Interviewer: The target is a SAM-dependent methyltransferase from Methanopyri: MTRSHVVFDVGLYRRLAEELVRDGDVVVEVGAAAGDTTVRLAERAGLVIAFEKSREMFEILRERVEGLDNVVALNEDGFEIGEVLRRTEDVDVVFIDVGGGAQPRLPLALWEAYFRVFEPREIVVRNRRLCRLLGTVEFVEEV

The starting nanobody, numbered sequentially along its chain, is: DVQLQASGGGSVQAGGSLRLSCVASQNIFINGISGWYRQVPGSQRERVALIYQGIIVLAGSVEGRFTISRDNAKNSIYLQMNNLKPEDSAVYYCRAKKRRDYWGQGTQVTVSS

Modelled complex:
């Protein structure tokens, strides 16, 4: 039973990082950037697998998480599911913050991929355009 | 409910081969994470091989010697174990993970030197 959260801003995103992670959780973070959220996730998680595709931001991330034994930082695209599977077949929580909020396509595709592969307990996606689009949805059902 | 039945274990001399089979009562290996794990008494169960769609992950200790495969028509996964070593001796369990974890009952593999 996956619960998914789509949030407008980074403040809410990071609050959920503190609230939703339980002791010992395996967490995947896609779009770790400089590691500000990563270090919060690592406070309770048993393992954080953090993806950052930008080499420049990855170097900052790697330095930020140096000394944290429970963080694996990867300069890879978060679509590289094999990199997650090499380390764990169980993922409890997924955090997705990609595309700088401008394009909903990437966060939506990552959301679907991680839901399909792992069915994690919690998924959190930060993307303003996706929030706006989801705000227009009406689920029409036959009776 | 889904049942997994593991078979194909046995005793072989070092350097020998065995093929393990795991049959599911329902089609659960398609689009799910599936694999083989092994356990020696007193130790934690360790992952040997995993398959998900086109992705295969092998433990370093068995790479080049073991092969995992899936036959969707037979609701089965297999572990081909070649060049077996005494260190490979364990109870081997198949696993399927979709919404729930499903485990086979285990099959004993014993490799004598």
């Amino acid at each position: 039973m996956t619960r998914s959260h789509v949030v407008f801003d980074v403040g809410l995103y990071r609050r959920l990082a503190e609230e939703l992670v339980r002791d010992g959780d395996v967490v995947v973070e896609v779009g770790a950037a400089a590691g500000d959220t990563t270090v919060r996730l690592a406070e309770r998680a048993g393992l954080v697998i953090a993806f950052e595709k930008s080499r420049e931001m990855f170097e900052i991330l790697r330095e930020r998480v140096e000394g944290l034994d429970n963080v694996v930082a990867l300069n890879e695209d978060g679509f590289e599911i094999g990199e997650v599977l090499r380390r764990t077949e169980d993922v409890d929580v997924v955090f997705i913050d990609v595309g700088g909020g401008a394009q909903p396509r990437l966060p939506l595709a990552l959301w679907e991929a991680y839901f399909r592969v792992f069915e994690p307990r919690e998924i959190v996606v930060r993307n303003r355009r996706l929030c706006r689009l989801l705000g227009t949805v009406e689920f029409v059902e036959e009776v | 409910d889904v049942q997994l039945q593991a078979s194909g274990g046995g005793s072989v001399q070092a350097g020998g081969s065995l093929r393990l089979s795991c049959v599911a009562s329902q089609n659960i290996f398609i689009n799910g994470i599936s694999g083989w794990y092994r356990q020696v008494p007193g130790s934690q169960r360790e992952r040997v091989a995993l398959i998900y769609q086109g992705i295969i992950v092998l433990a370093g200790s068995v790479e080049g010697r073991f092969t995992i495969s899936r036959d969707n028509a037979k609701n089965s996964i297999y572990l081909q174990m070649n060049n077996l070593k005494p260190e490979d001796s364990a109870v081997y369990y198949c696993r399927a993970k979709k919404r729930r974890d499903y485990w086979g009952q285990g099959t004993q593999v014993t490799v004598s030197s």

Designer: All the structures and binding outcomes here are computational predictions, and none has been measured.

Interviewer: What does Q53->T + K97->V do to the binder?

Designer: Predicted affinity decreases, so the starting design remains our reference, the best so far. In the binder, Q53 in CDR2 only grazes target R116, while K97 in CDR3 forms a salt bridge with target D90. The variant cannot be placed reliably. Valine's lack of charge is a plausible cause, but the two replacements are not separated.

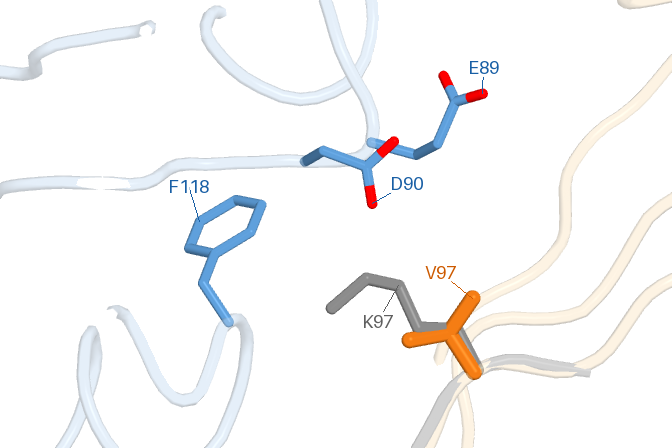
Binder K97->V overlaid on the reference pose, with the old side chain gray, the new one orange, and target E89, D90 and F118 blue. Here and below, any dashes link polar atoms that lie close in one sampled model; the description keeps to bonds found in a majority of the models.

Interviewer: How about L50->Y + I55->V, both in CDR2?

Designer: It ranks about the same, and the reference stays. Binder Y50 keeps leucine's contact with target L85, rests against E89 and hydrogen-bonds to the backbone of L85, T88 and E89. However, binder I55 covers target I81, G82 and L85, whereas the smaller valine reaches only L85. Binder R47, in the framework, also loses its hydrogen bonds to the target backbone at L85 and R86. The gains and losses may cancel.

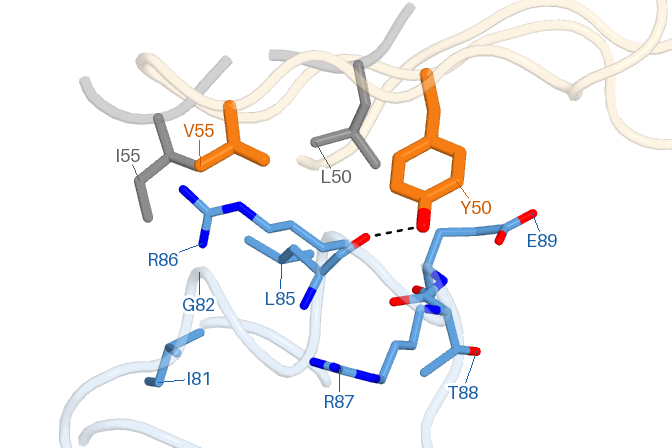
Binder L50->Y + I55->V with target I81, G82 and L85 through E89.

Interviewer: And R95->N on its own?

Designer: That variant ranks lower. Binder R95, in CDR3, forms salt bridges with both E89 and D90 on a target loop. Asparagine is shorter and neutral, and no dependable binding geometry emerges. This suggests that the acidic loop favors a long, positive side chain here.

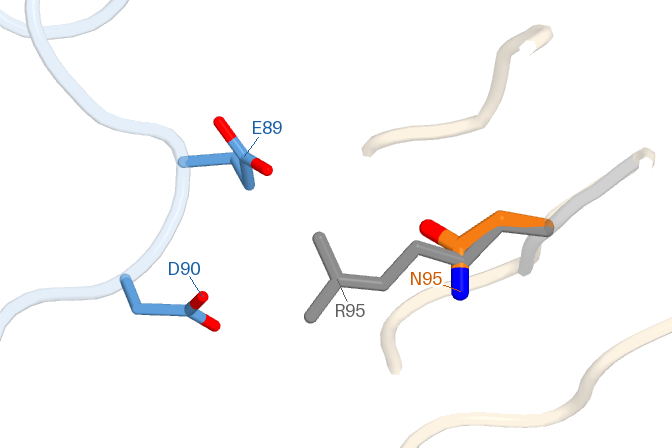
Binder R95->N overlaid on the reference pose, beside target E89 and D90.

Interviewer: What happens with I30->A + D101->S?

Designer: Predicted affinity increases, and this becomes the reference. Binder D101 in CDR3 puts a negative charge near target D90, while serine is neutral and makes no lasting contact. Binder position 30, in CDR1, has no consistent partner before or after. Relief of charge repulsion is the likely explanation, though neither replacement is isolated.

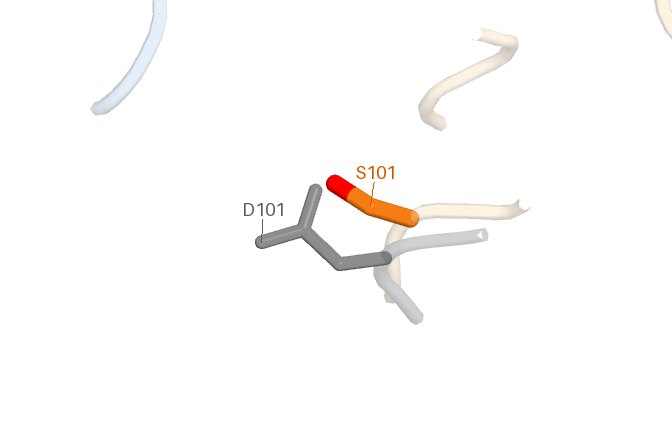
Binder D101->S, with no target residue near enough to draw.

Interviewer: From that reference, what about Y52->E + R99->M?

Designer: It is predicted to destabilize the complex severely. Binder Y52 in CDR2 lies against target L85 and V117, and binder R99 in CDR3 touches target M1 in this reference. The variant's placement is uncertain. Trading an aromatic ring for a charge beside hydrophobic residues could be costly, and losing the arginine may contribute.

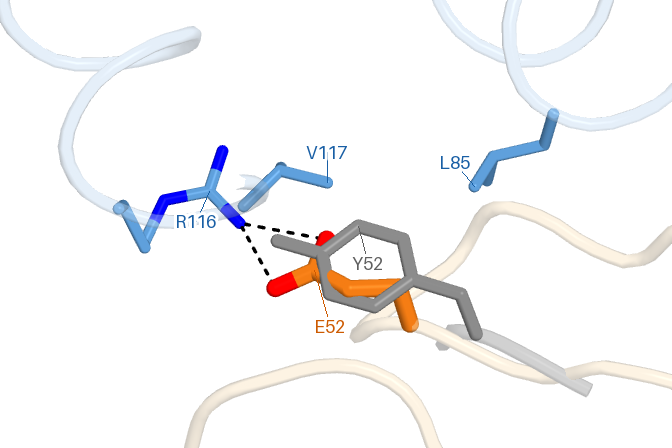
Binder Y52->E with target L85, R116 and V117.

Interviewer: What does G54->D do?

Designer: Predicted affinity is essentially unchanged, so the reference keeps glycine. Neither residue at this CDR2 position makes a persistent target contact, which may be why the added charge is tolerated.

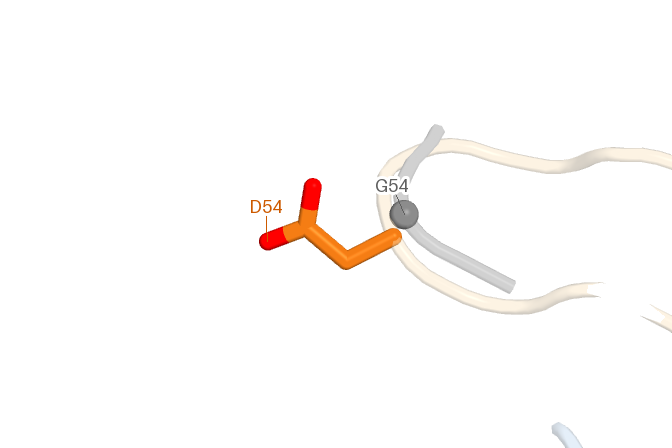
Binder G54->D, with no target residue within drawing range.

Interviewer: How does L50->R + Y52->D + R99->Y fare?

Designer: It ranks far lower. In the reference, binder L50 sits against target L85 and E89, binder Y52 against L85 and V117, and binder R99 against M1. The new contacts cannot be assigned with confidence. I suspect that two charges suit the hydrophobic surface around target L85 poorly, but any of the three replacements could matter.

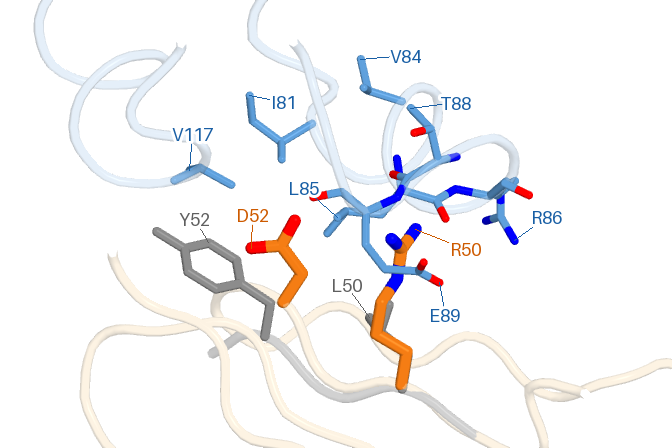
Binder L50->R + Y52->D overlaid on the reference pose, near target residues including L85, E89 and V117.

Interviewer: And R95->L + K98->T, within CDR3?

Designer: Predicted affinity decreases sharply, and the model finds no convincing arrangement. Leucine cannot reproduce the salt bridges from binder R95 to target E89 and D90, while binder K98 only brushes target E119. Losing R95 probably matters, given the asparagine result, though threonine may add to the cost.

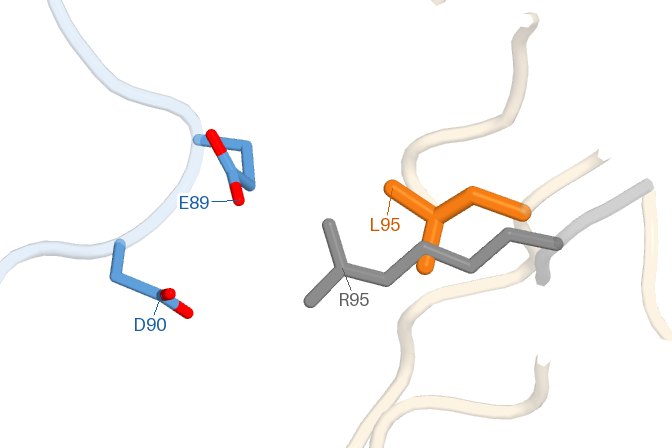
Binder R95->L with target E89 and D90.

Interviewer: What comes of V57->I?

Designer: It is predicted to stabilize the complex and is carried forward. Valine at this CDR2 position contacts target R86, and isoleucine, one carbon larger, reaches both L85 and R86. Elsewhere, binder framework residue Y37 gains packing against target E89, while binder I55 loses its contact with L85. The extra carbon seems to fill the interface better while keeping the side chain branched and nonpolar.

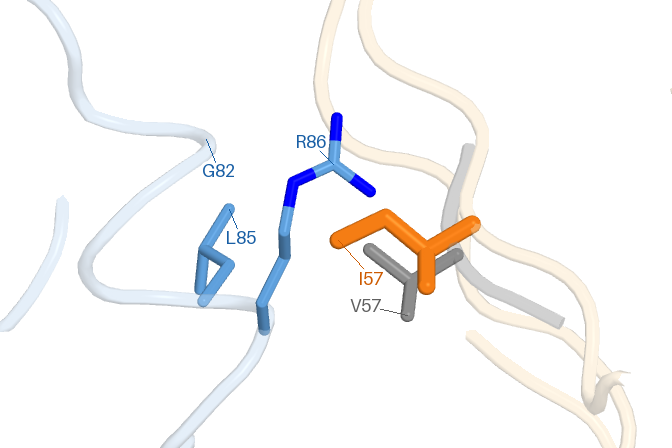
Binder V57->I with target G82, L85 and R86.

Interviewer: What about N31->T + G32->H in CDR1?

Designer: The pair ranks higher and becomes the reference. Their own contacts don't explain it: binder position 31 skims target R116 either way, and position 32 has no regular partner. The effect may be indirect. Binder I55 regains target L85, and binder K97 and K98 gain hydrogen bonds to the target backbone at E89 and R116, respectively. Binder R99, meanwhile, loses a salt bridge with target E119.

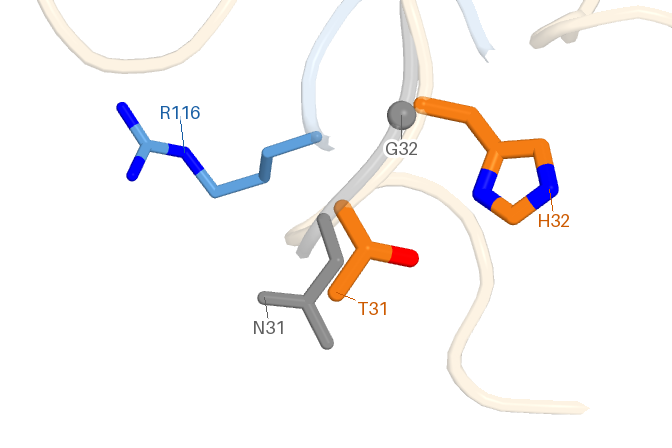
Binder N31->T + G32->H with target R116.

Interviewer: How does L50->N + I57->T + R95->S compare?

Designer: There is a large decrease in predicted affinity. Binder L50 and I57 together cover target L85, R86 and E89, and binder R95 pairs with E89. The variant has no trustworthy pose, but these polar, neutral replacements would be expected to weaken hydrophobic packing and remove a salt bridge at once.

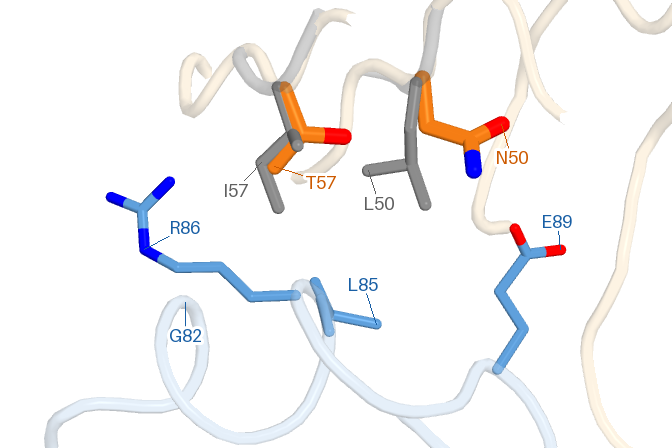
Binder L50->N + I57->T overlaid on the reference pose, with target G82, L85, R86 and E89.

Interviewer: And I33->N + I57->V + R99->N?

Designer: This ranks far below the reference, with its binding mode unresolved. Binder I33 in CDR1 nestles against target L85, V117 and F118, a hydrophobic cluster that probably suits asparagine poorly. The variant also undoes the favorable isoleucine at 57 and removes binder R99, which here touches target M1 and R121, so the cost may be shared.

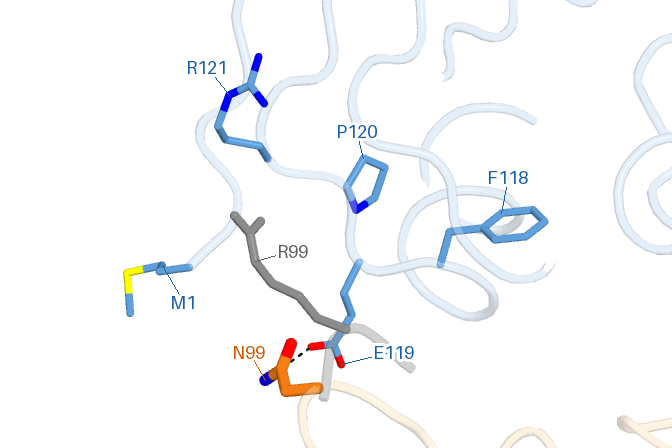
Binder R99->N with target M1 and F118 through R121.

Interviewer: What does Y52->E do alone?

Designer: Predicted affinity decreases. Like tyrosine, the glutamate contacts target L85 and V117, and it even adds a salt bridge with target R116. However, binder K97 loses its hydrogen bond to the backbone of target E89. The new charge pair apparently cannot make up for that loss and for the ring's broad nonpolar surface.

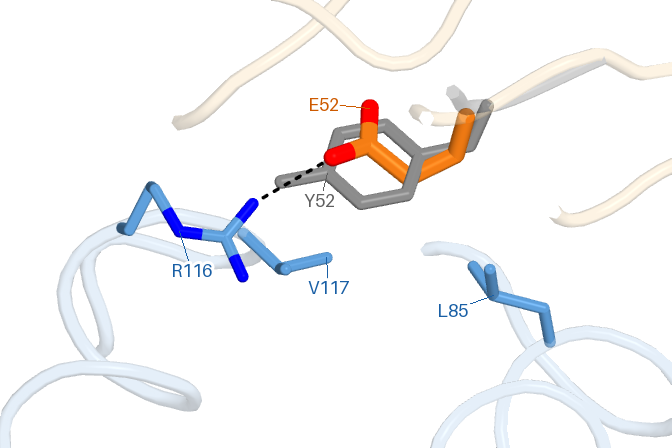
Binder Y52->E beside target L85, R116 and V117.

Interviewer: What is the result of I28->V + G54->D + K97->H?

Designer: Predicted affinity increases, and all three enter the reference. Binder H97 keeps lysine's hydrogen bond to the backbone of target E89, exchanges the D90 salt bridge for a hydrogen bond, and fits against both residues. Binder positions 28, in CDR1, and 54 have no sustained contacts before or after. The ring's fit is a reasonable explanation, especially as G54->D alone makes little difference earlier, but no variant isolates it.

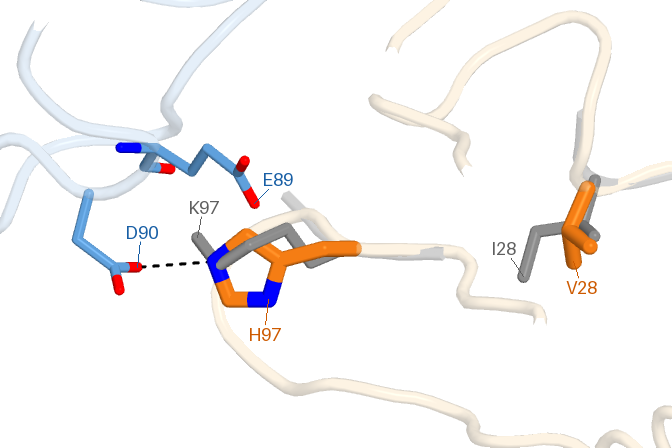
Binder I28->V + K97->H with target E89 and D90.

Interviewer: Where does I33->V + I57->R + R95->L rank?

Designer: Much lower, and its contacts are too uncertain to read. In the reference, binder I33 meets target L85, E89, V117 and F118, binder I57 meets L85 and R86, and binder R95 forms a salt bridge with E89. Valine may underfill the first site, arginine may repel target R86, and leucine offers the acidic loop no charge.

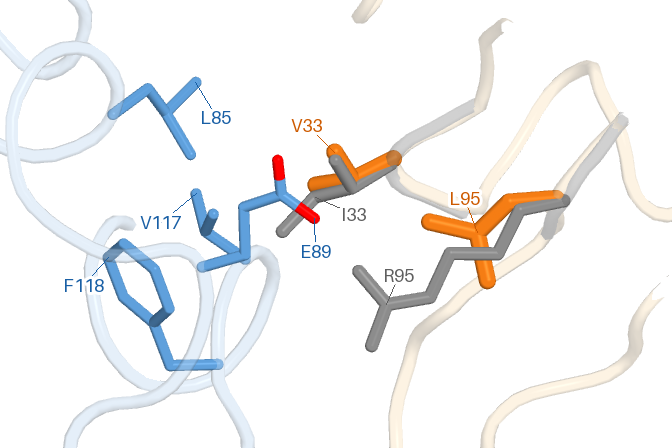
Binder I33->V + R95->L overlaid on the reference pose, with target L85, E89, V117 and F118.

Interviewer: How about I55->Y?

Designer: This replacement is predicted to destabilize the complex. Tyrosine keeps isoleucine's contacts with target I81 and G82 and adds hydrogen bonds to the target backbone at F79 and I81. Yet binder positions 55 and 50 both lose their packing against target L85. Covering that leucine appears to be worth more than the added hydrogen bonds.

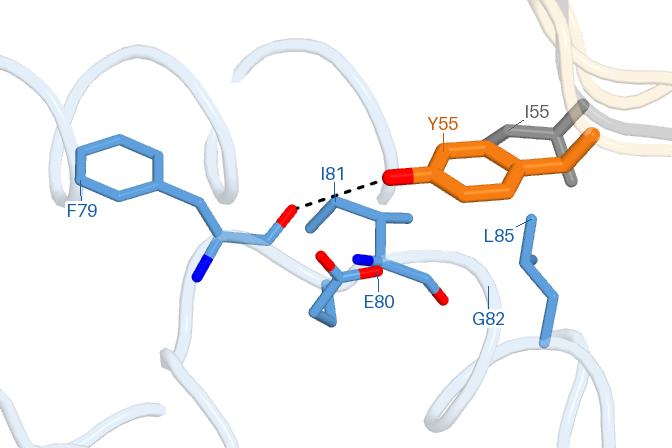
Binder I55->Y with target F79, E80, I81, G82 and L85.

Interviewer: And Y52->P + I57->L + R95->L?

Designer: Predicted affinity decreases steeply, and no clear pose results. Proline removes the aromatic ring that covers target L85 and V117 and may distort CDR2. Leucine at binder position 57 changes the shape facing target L85 and R86, and at 95 it cannot form the salt bridge with target E89. Their separate effects are unknown.

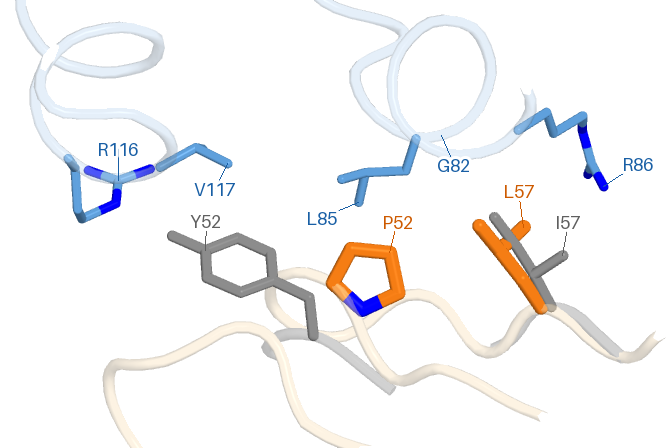
Binder Y52->P + I57->L overlaid on the reference pose, with target G82, L85, R86, R116 and V117.

Interviewer: Which design ranks highest overall?

Designer: The one carrying I28->V + I30->A + N31->T + G32->H + G54->D + V57->I + K97->H + D101->S. It ranks far higher than the start, and its interface is predicted with confidence. Its sequence is: DVQLQASGGGSVQAGGSLRLSCVASQNVFATHISGWYRQVPGSQRERVALIYQDIIILAGSVEGRFTISRDNAKNSIYLQMNNLKPEDSAVYYCRAHKRRSYWGQGTQVTVSS

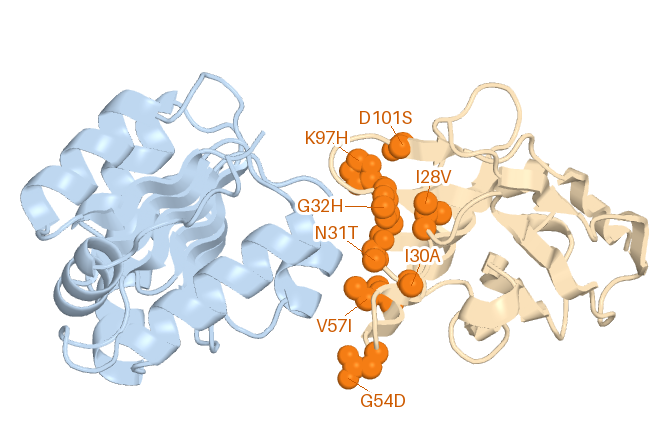
The final complex, with the target pale blue, the binder pale orange and the side chains that differ from the start as orange spheres.

Interviewer: What does this target want from a binder?

Designer: The predictions favor hydrophobic cover for the target's helical surface around I81, L85, V117 and F118. The binder supplies it through I33, L50, I55 and I57, together with the aromatic Y52. Single replacements support tyrosine over glutamate at 52, isoleucine over tyrosine at 55, and isoleucine over valine at 57.

At the target's acidic E89 and D90, they favor positive charges and hydrogen-bonding partners. Binder R47 and R95 form salt bridges with E89, binder Y37 hydrogen-bonds to it, and binder H97 engages both acids. Binder K98 and R99 extend the interface to target R116 and E119.

The predictions argue against replacing binder R95, since every variant lacking it ranks lower, and probably against an acidic side chain near target D90. They also discourage giving up hydrophobic cover around target L85, even in exchange for a new hydrogen bond or salt bridge.